The target is a YCII-related domain-containing protein from Methanomicrobiales, or possibly one domain of it: MNPVMRCMSQRLDFISLLRLKRPDFLTTMTPEEEVTMGEHIEYVRNLSALGNIAMSGAAVDGSVGIVIYRVDSADEARRLFYNDPAVIAGIGYPELHQFRIGHLTAS

The starting binder is a nanobody, numbered sequentially along its chain: QVQLVESGGGLVQPGGSLRLSCAASGFTVNKYLMAWFRQAPGKEREGVSWLLPRSDDSTYVDSVKDRFTISRHNANNTVYLQMNMLKPEDTAIYYCAADTPFRFLPRGGDFDYWGQGTQVTVSS

In silico complex, binder last:
């Protein structure tokens, strides 16, 4: 790979955060909320299969979930984030930021 | 077929206001992710504002926050962009865009549908 061409085609990472509005959400989900979370889980799984996920996870207490999107632009990140079933359902406070992964240890 | 038709662009002085309209046909604007993009001369097209499906939740890039408001009017199947306190830097062609709902099956690439654009020029 030509070093100049490498610089011109580097993909970007964006961290999304969804801070749940209800602190006890994980233990008090309604049936509708359970369906939404299932759709969200499949959405992230399918994005991972497409190569658009660097990492995803959640705080164990359910206070916040994260998805790190790997995309070509901020607008692509917003498009994927704003189409997430969990975001659309309004169960949390959404944030999205360009992100640099400092360290990632393979498991 | 899906069509998006923008209108309301024009020439306005700095500090002025314009309201852009995006009339949609072939789908219901309430069910789609709706967005406004803009492209200034010599620059890449950039997102400006987004309106989430089935809600009034909206978001904006920092450069237009508190000056621009995106909204929808379901009865006439139209999305609006109210632009206040316009600056010369807002000069661009403005495009309406829409995404077919993904549900849980995401797709790569850009928004599915685009209008032809409407010119906004902010100049004295």
């Amino acid at each position: 790979m030509n070093p100049v061409m490498r610089c011109m085609s580097q993909r970007l990472d964006f961290i999304s955060l969804l801070r749940l509005k209800r602190p006890d959400f994980l233990t008090t989900m309604t049936p509708e909320e359970e369906v939404t979370m299932g759709e969200h889980i499949e959405y992230v799984r399918n994005l991972s299969a497409l190569g658009n996920i660097a990492m995803s996870g959640a705080a164990v207490d359910g206070s916040v979930g994260i998805v790190i999107y790997r995309v070509d632009s901020a607008d692509e990140a917003r498009r994927l984030f704003y189409n997430d079933p969990a975001v659309i359902a309004g169960i949390g406070y959404p944030e999205l930021h360009q992100f640099r992964i400092g360290h990632l240890t393979a498991s | 077929q899906v069509q998006l038709v923008e209108s309301g662009g024009g020439l306005v002085q700095p500090g002025g206001s314009l309201r852009l309209s995006c009339a949609a046909s072939g789908f219901t604007v309430n069910k789609y992710l709706m967005a406004w993009f803009r492209q200034a001369p010599g620059k890449e097209r950039e997102g400006v504002s987004w309106l989430l499906p089935r809600s009034d939740d909206s978001t904006y890039v920092d450069s237009v926050k508190d000056r621009f408001t995106i909204s929808r009017h379901n009865a006439n199947n139209t999305v609006y962009l109210q632009m206040n306190m316009l600056k010369p830097e807002d000069t661009a062609i403005y495009y309406c865009a829409a995404d077919t709902p993904f549900r849980f099956l995401p797709r790569g690439g850009d928004f599915d549908y685009w209008g032809q654009g409407t010119q906004v020029t902010v100049s004295s």

All structures and binding changes here are computational predictions, not measurements.

## Position 103

Binder Arg103, in the CDR3 loop, only grazes the target's Glu39, Tyr43, Asn83 and Pro85. Does mutating arginine 103 to leucine tend to improve or spoil binding?

It is predicted to spoil it badly. The mutant cannot be placed reliably on the target, a result that such faint original contacts do not explain.

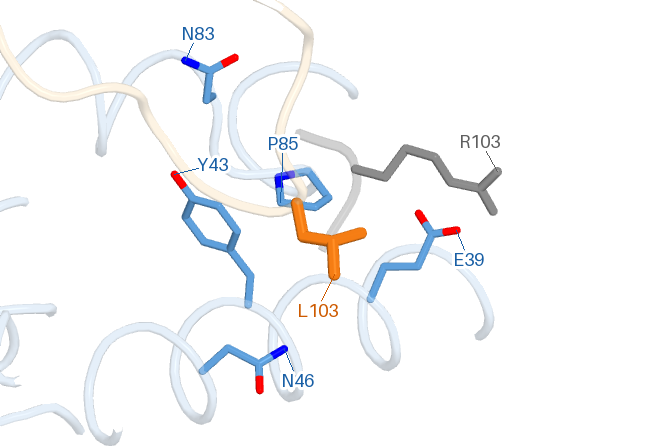
Arginine 103 to leucine, overlaid on the earlier pose near target Glu39, Tyr43 and Asn83, with the old side chain gray, the new one orange and target residues blue. The close-ups each come from a single predicted structure, whose polar contacts are dashed; only those that persist from model to model count as bonds in the text.

## Position 111

Binder Phe111 rests against target Arg79. After phenylalanine 111 to isoleucine, how does the binder compare with the best design so far?

It is predicted to bind far worse, and no dependable binding position emerges. A flat ring may cover the arginine in a way that a smaller, branched side chain cannot.

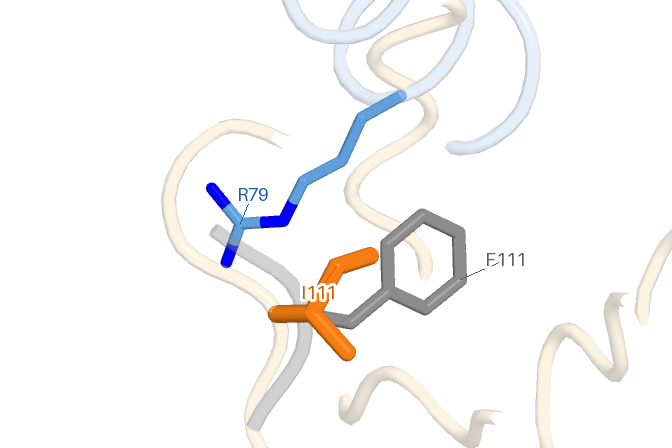
Phenylalanine 111 to isoleucine, overlaid on the earlier pose beside target Arg79.

## Position 110

Binder Asp110 has a backbone hydrogen bond with target Arg79. How does the aspartate 110 to glycine mutant stack up against the best design so far?

Far behind it in predicted binding, with no convincing complex. Glycine could still make a backbone bond, so the cost may lie in a looser loop or the loss of negative charge near the arginine.

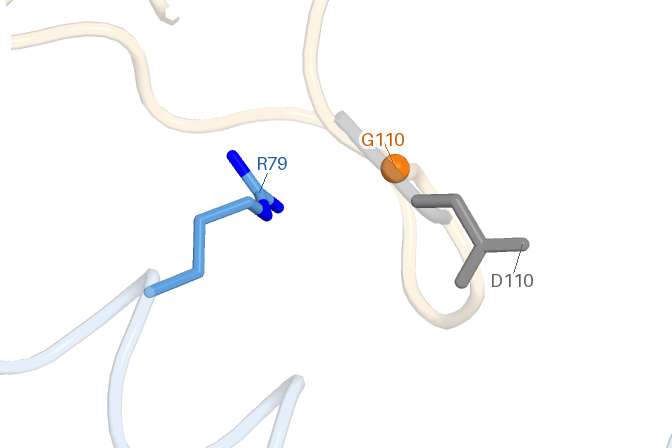
Aspartate 110 to glycine, beside target Arg79.

## Position 107

Binder Arg107 makes a backbone hydrogen bond with target Arg79, and their positive charges sit close together. Does arginine 107 to tyrosine help or harm binding?

It is expected to harm it greatly, leaving the binder's placement uncertain. Any relief from charge repulsion is apparently outweighed, perhaps because arginine helps shape the loop.

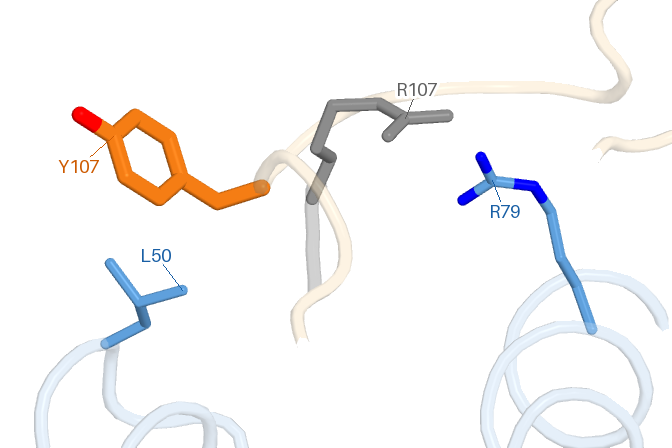
Arginine 107 to tyrosine, with target Leu50 and Arg79.

## Positions 50 and 109

Binder Trp50, in CDR2, lies against target Arg78 and Tyr82, while binder Gly109 hydrogen-bonds through its backbone to target Arg79. Following tryptophan 50 to tyrosine and glycine 109 to serine, how does binding compare?

It is modelled as worse. Tyr50 keeps both neighbours and adds a hydrogen bond to target Asp75, but Ser109 loses the backbone bond. Binder Phe102 and Pro106 also come away from target Tyr43, and Pro106 from target Asn46. This suggests a disturbed CDR3, though neither mutation is tested alone.

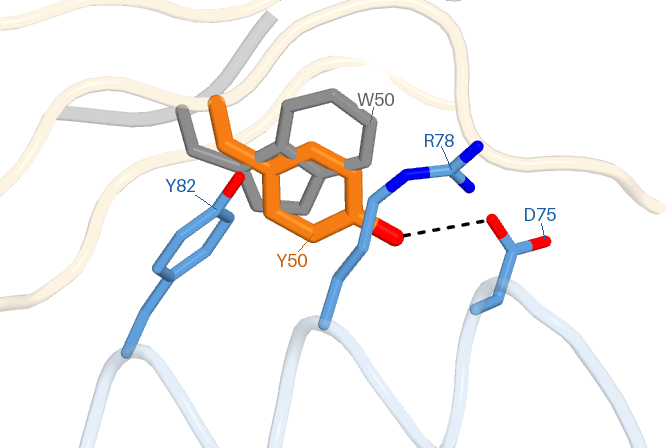
Tryptophan 50 to tyrosine, with target Asp75, Arg78 and Tyr82.

## Threonine at 107

Arginine 107 to threonine puts a small, neutral residue where the binder has a backbone bond with target Arg79. Where does this mutant stand against the best design so far?

Far behind in computed binding, without a trustworthy pose. Since a small replacement fares as poorly as tyrosine, bulk alone is unlikely to be the trouble.

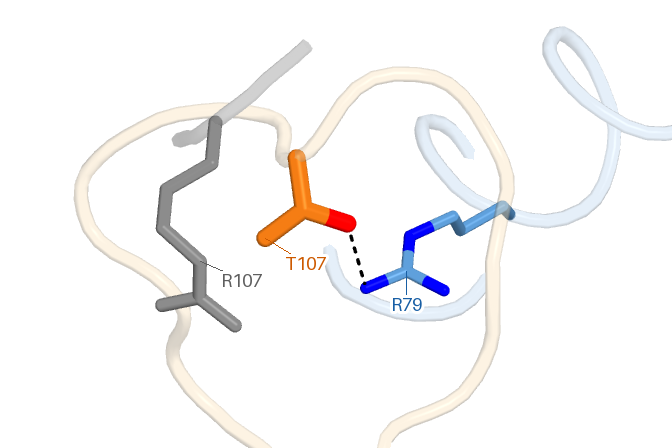
Arginine 107 to threonine, beside target Arg79.

## Positions 107 and 108

Binder Arg107 and Gly108 both form backbone hydrogen bonds with target Arg79. Do arginine 107 to glutamate and glycine 108 to tyrosine together improve or spoil binding?

They are predicted to spoil it severely, and no reliable complex results. Glutamate might attract the target's arginine, but the earlier mutants suggest that losing Arg107 is damaging enough. The tyrosine's own effect cannot be separated.

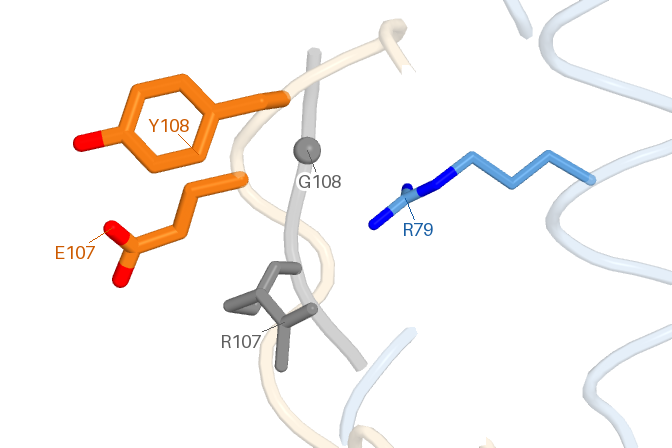
Arginine 107 to glutamate and glycine 108 to tyrosine, near target Arg79.

## Position 105

Binder Leu105 just brushes target Tyr43 and Asn46. After leucine 105 to glycine, how does the binder compare with the best design so far?

It is expected to bind much worse, and its position on the target is unresolved. With little direct contact to lose, leucine may matter mainly for holding CDR3 in shape.

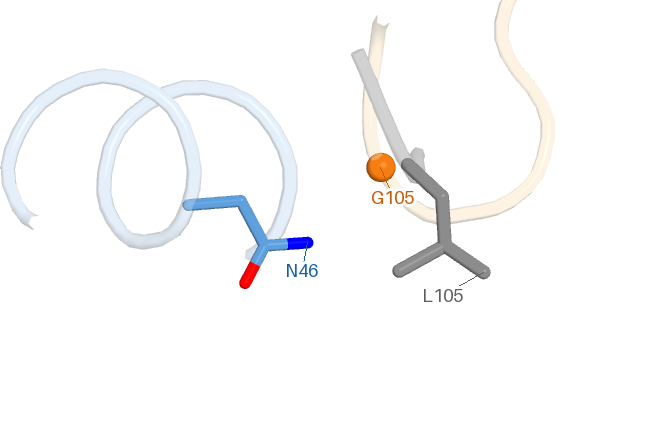
Leucine 105 to glycine, beside target Asn46.

## Positions 52 and 104

Binder Leu52 sits against target Tyr82 and Val87. Binder Phe104 lies on target Glu39 and Glu42, with a backbone hydrogen bond to Asn46. How does leucine 52 to isoleucine with phenylalanine 104 to lysine stack up?

Ahead in predicted binding, so both mutations are carried forward. Ile52 meets target Tyr82 and Ile88, and Lys104 keeps the backbone bond. Lysine plausibly suits the acidic neighbourhood better than phenylalanine, although no salt bridge appears. Isoleucine may also fit its hydrophobic patch better, and either could account for the gain.

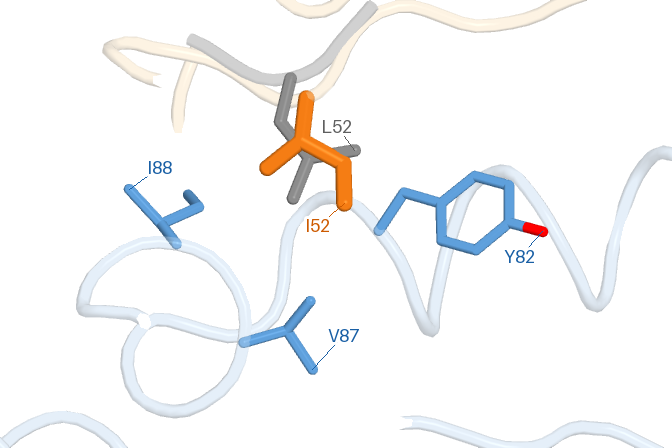
Leucine 52 to isoleucine, with target Tyr82, Val87 and Ile88.

## Positions 101 and 105

In the updated binder, Pro101 lightly touches target Asn83, and Leu105 skims target Asn46. Do proline 101 to lysine and leucine 105 to isoleucine strengthen or weaken binding?

They are computed to weaken it greatly. Neither new residue holds a steady target contact, and the binder shifts. Its Phe102 trades target Pro85 for Arg79, Leu80 and Asn83, while its Gly47 loses a backbone bond to target Asp75. Removing a rigid proline and adding a branch near the backbone could each reshape the loop.

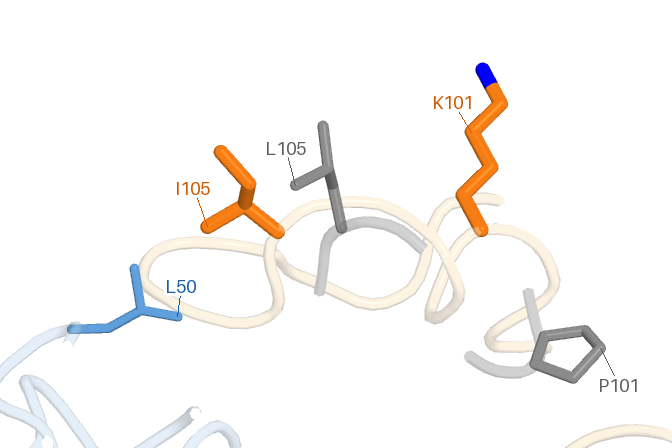
Proline 101 to lysine and leucine 105 to isoleucine, with target Leu50 and the old binder overlaid on the new pose.

## Leucine at 107

Binder Arg107 now leans on target Arg79 as well as making its backbone bond. Following arginine 107 to leucine, how does binding compare with the best design so far?

It is predicted to be far worse. Leu107 gives up those contacts and merely grazes target Leu50. Binder Lys104 loses its bond to target Asn46, and binder Pro106 leaves target Tyr43 and Asn46, supporting the idea that Arg107 organises this stretch.

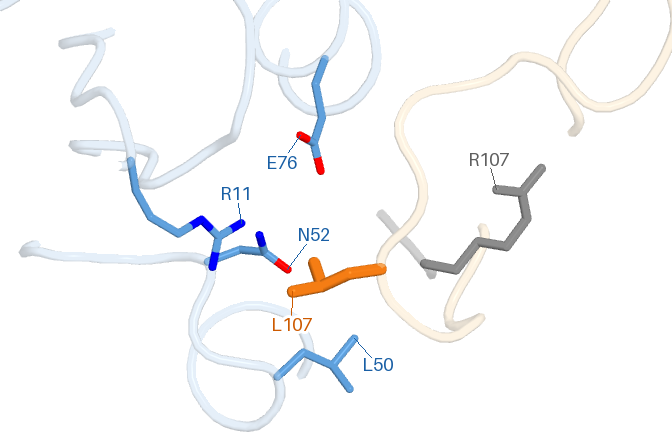
Arginine 107 to leucine near target Leu50, Asn52 and Glu76, with the old binder overlaid on the new pose.

## Positions 33 and 101

Binder Leu33, in CDR1, nestles against target Arg79, Tyr82 and Asn83, the last of which binder Pro101 just reaches. How does leucine 33 to tyrosine with proline 101 to glutamate measure up?

Far behind in modelled binding, with no credible placement. Tyrosine may crowd the centre of the interface, or the loop may need its proline. The pair cannot distinguish these explanations.

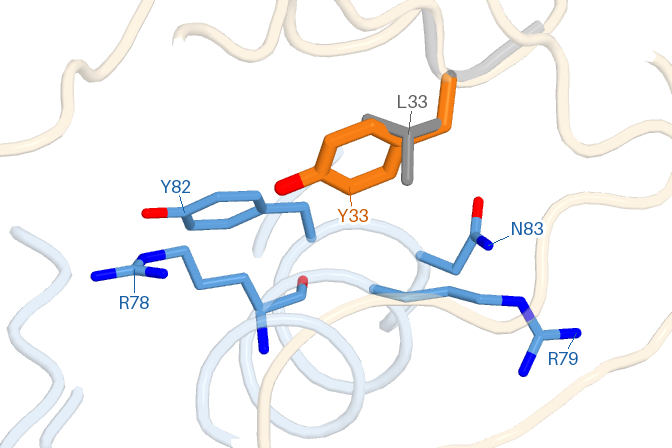
Leucine 33 to tyrosine, overlaid on the earlier pose among target Arg78, Arg79, Tyr82 and Asn83.

## Position 108

Binder Gly108 meets target Arg79 through a backbone hydrogen bond. Does glycine 108 to methionine tend to improve or spoil binding?

It is predicted to improve it, and the mutation is kept. Met108 gives up that bond but settles against target Leu50, Asn52, Glu76 and Leu80. Its flexible side chain probably covers a partly hydrophobic patch that glycine cannot reach. Among other adjustments, binder Arg103 gains a salt bridge to target Glu39, and binder Phe102 moves onto target Arg79 and Asn83.

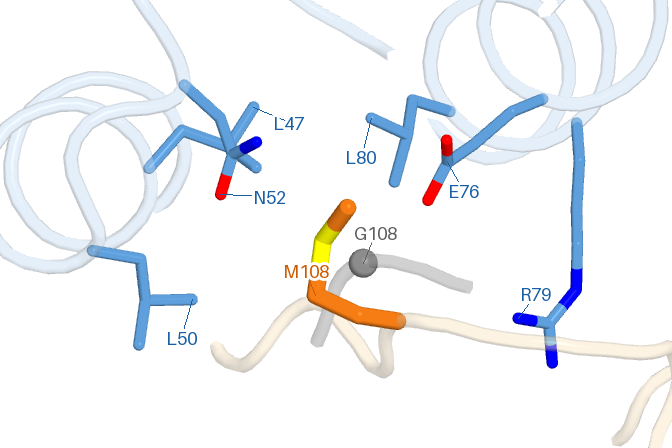
Glycine 108 to methionine, with target Leu50, Asn52, Glu76, Arg79 and Leu80.

## Positions 33 and 105

Binder Leu33 now contacts target Tyr82 and Asn83, while binder Leu105 brushes target Tyr43 and Asn46. After leucine 33 to methionine and leucine 105 to isoleucine, how does the mutant compare with the best design so far?

It is expected to bind far worse. Both new residues keep the same neighbours, so the contacts offer no explanation.

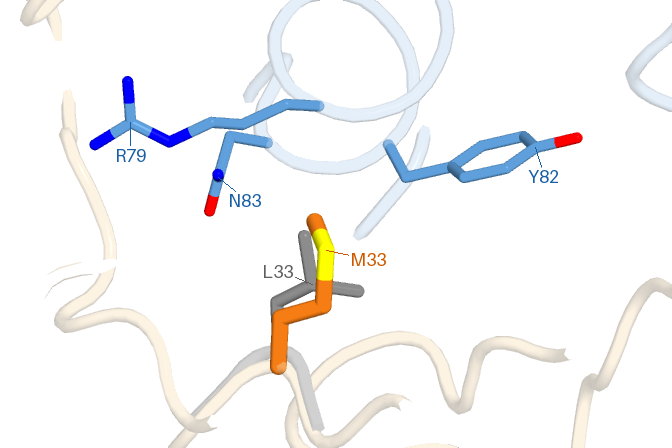
Leucine 33 to methionine, with target Arg79, Tyr82 and Asn83.

## Valine at 105

Leucine 105 to valine shortens a binder side chain that scarcely reaches target Tyr43 and Asn46. How does it stack up against the best design so far?

Behind it in predicted binding. Val105 grazes only Asn46, and two salt bridges disappear: binder Arg103 with target Glu39, and binder Asp112 with target Arg79. These indirect losses again suggest that leucine supports the loop's shape.

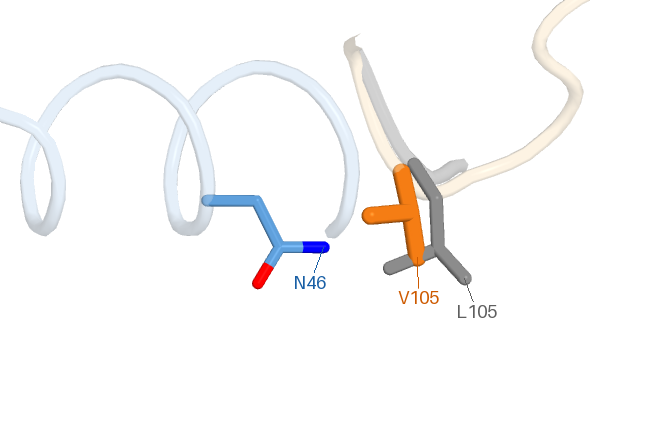
Leucine 105 to valine, beside target Asn46.

## Positions 103 and 104

Binder Arg103 forms a salt bridge with target Glu39. Binder Lys104 now lies along target Glu39 and Glu42, with its backbone bond to Asn46. Do arginine 103 to tyrosine and lysine 104 to arginine help or harm binding?

They seem to do neither in the prediction, and are not kept. Tyr103 loses the salt bridge and only skims the target, while Arg104 retains the Glu42 contact and the backbone bond. Arginine at 103 thus appears dispensable in this setting, perhaps because 104 supplies a positive charge.

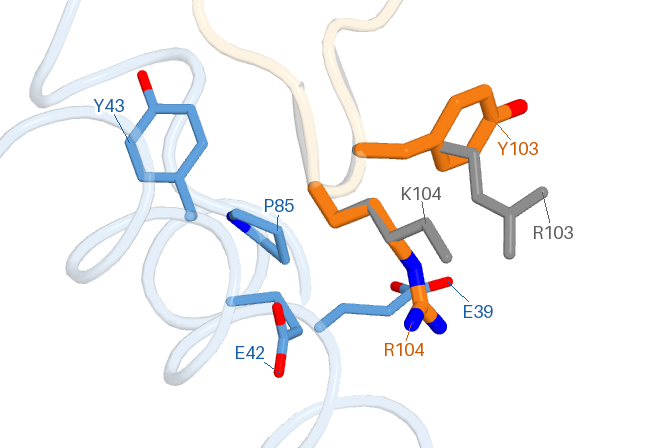
Arginine 103 to tyrosine and lysine 104 to arginine, with target Glu39, Glu42, Tyr43 and Pro85.

## Position 109

The backbone of binder Gly109 hydrogen-bonds to target Arg79. Following glycine 109 to asparagine, how does binding compare with the best design so far?

It is computed to be far worse. Asn109 bonds to target Asp72 and Glu76 instead, while binder Phe102, Lys104 and Pro106 lose their packing against target Arg79, Glu42 and Asn46, respectively. As in the serine-containing mutant, a side chain here seems to distort the loop.

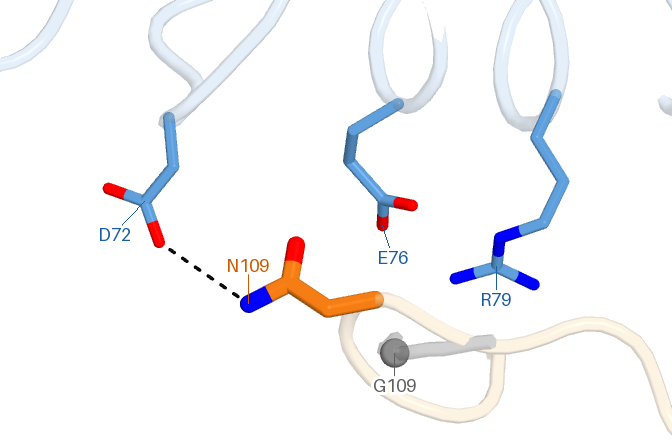
Glycine 109 to asparagine, with target Asp72, Glu76 and Arg79.

## The resulting design

The best design overall carries leucine 52 to isoleucine, phenylalanine 104 to lysine and glycine 108 to methionine. It is predicted to bind far better than the starting nanobody, through a confidently modelled interface.

Its sequence is: QVQLVESGGGLVQPGGSLRLSCAASGFTVNKYLMAWFRQAPGKEREGVSWLIPRSDDSTYVDSVKDRFTISRHNANNTVYLQMNMLKPEDTAIYYCAADTPFRKLPRMGDFDYWGQGTQVTVSS

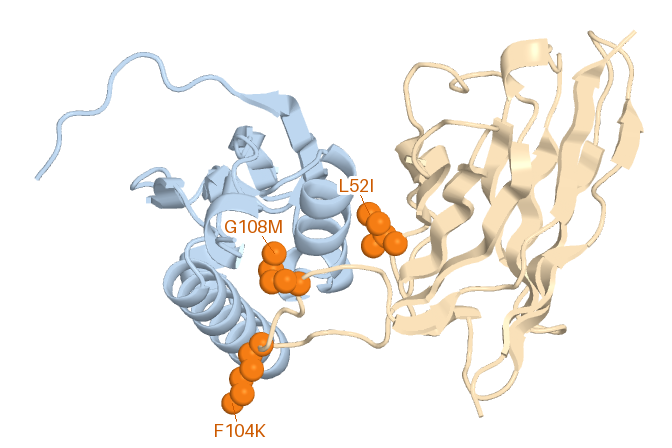
The final complex, with the target pale blue, the binder pale orange and the mutated side chains as orange spheres.

## What does this target want from a binder?

The predictions favor a CDR3 that surrounds target Arg79, using salt bridges from Asp99 and Asp112, the rings of Phe102 and Phe111, and backbone hydrogen bonds at 107, 109 and 110. Beside it, the binder's hydrophobic Leu33, Trp50 and Ile52 gather around target Tyr82, and binder Pro106 rests on target Tyr43, Asn46 and Leu47.

They also favor a flexible hydrophobic side chain, methionine, at binder position 108, reaching target Leu50 and Leu80. A positive residue at 104 looks suited to target Glu39 and Glu42, though its gain appears only together with isoleucine at 52.

They argue against replacing binder Arg107 merely to relieve repulsion, adding a side chain at Gly109, or giving up Asp110 or Phe111. Changes to binder Leu33 and Pro101 also fare poorly, though tested only in paired mutations. Binder Leu105 is best kept despite its slight contact, probably because the loop's shape matters as much as what each side chain touches.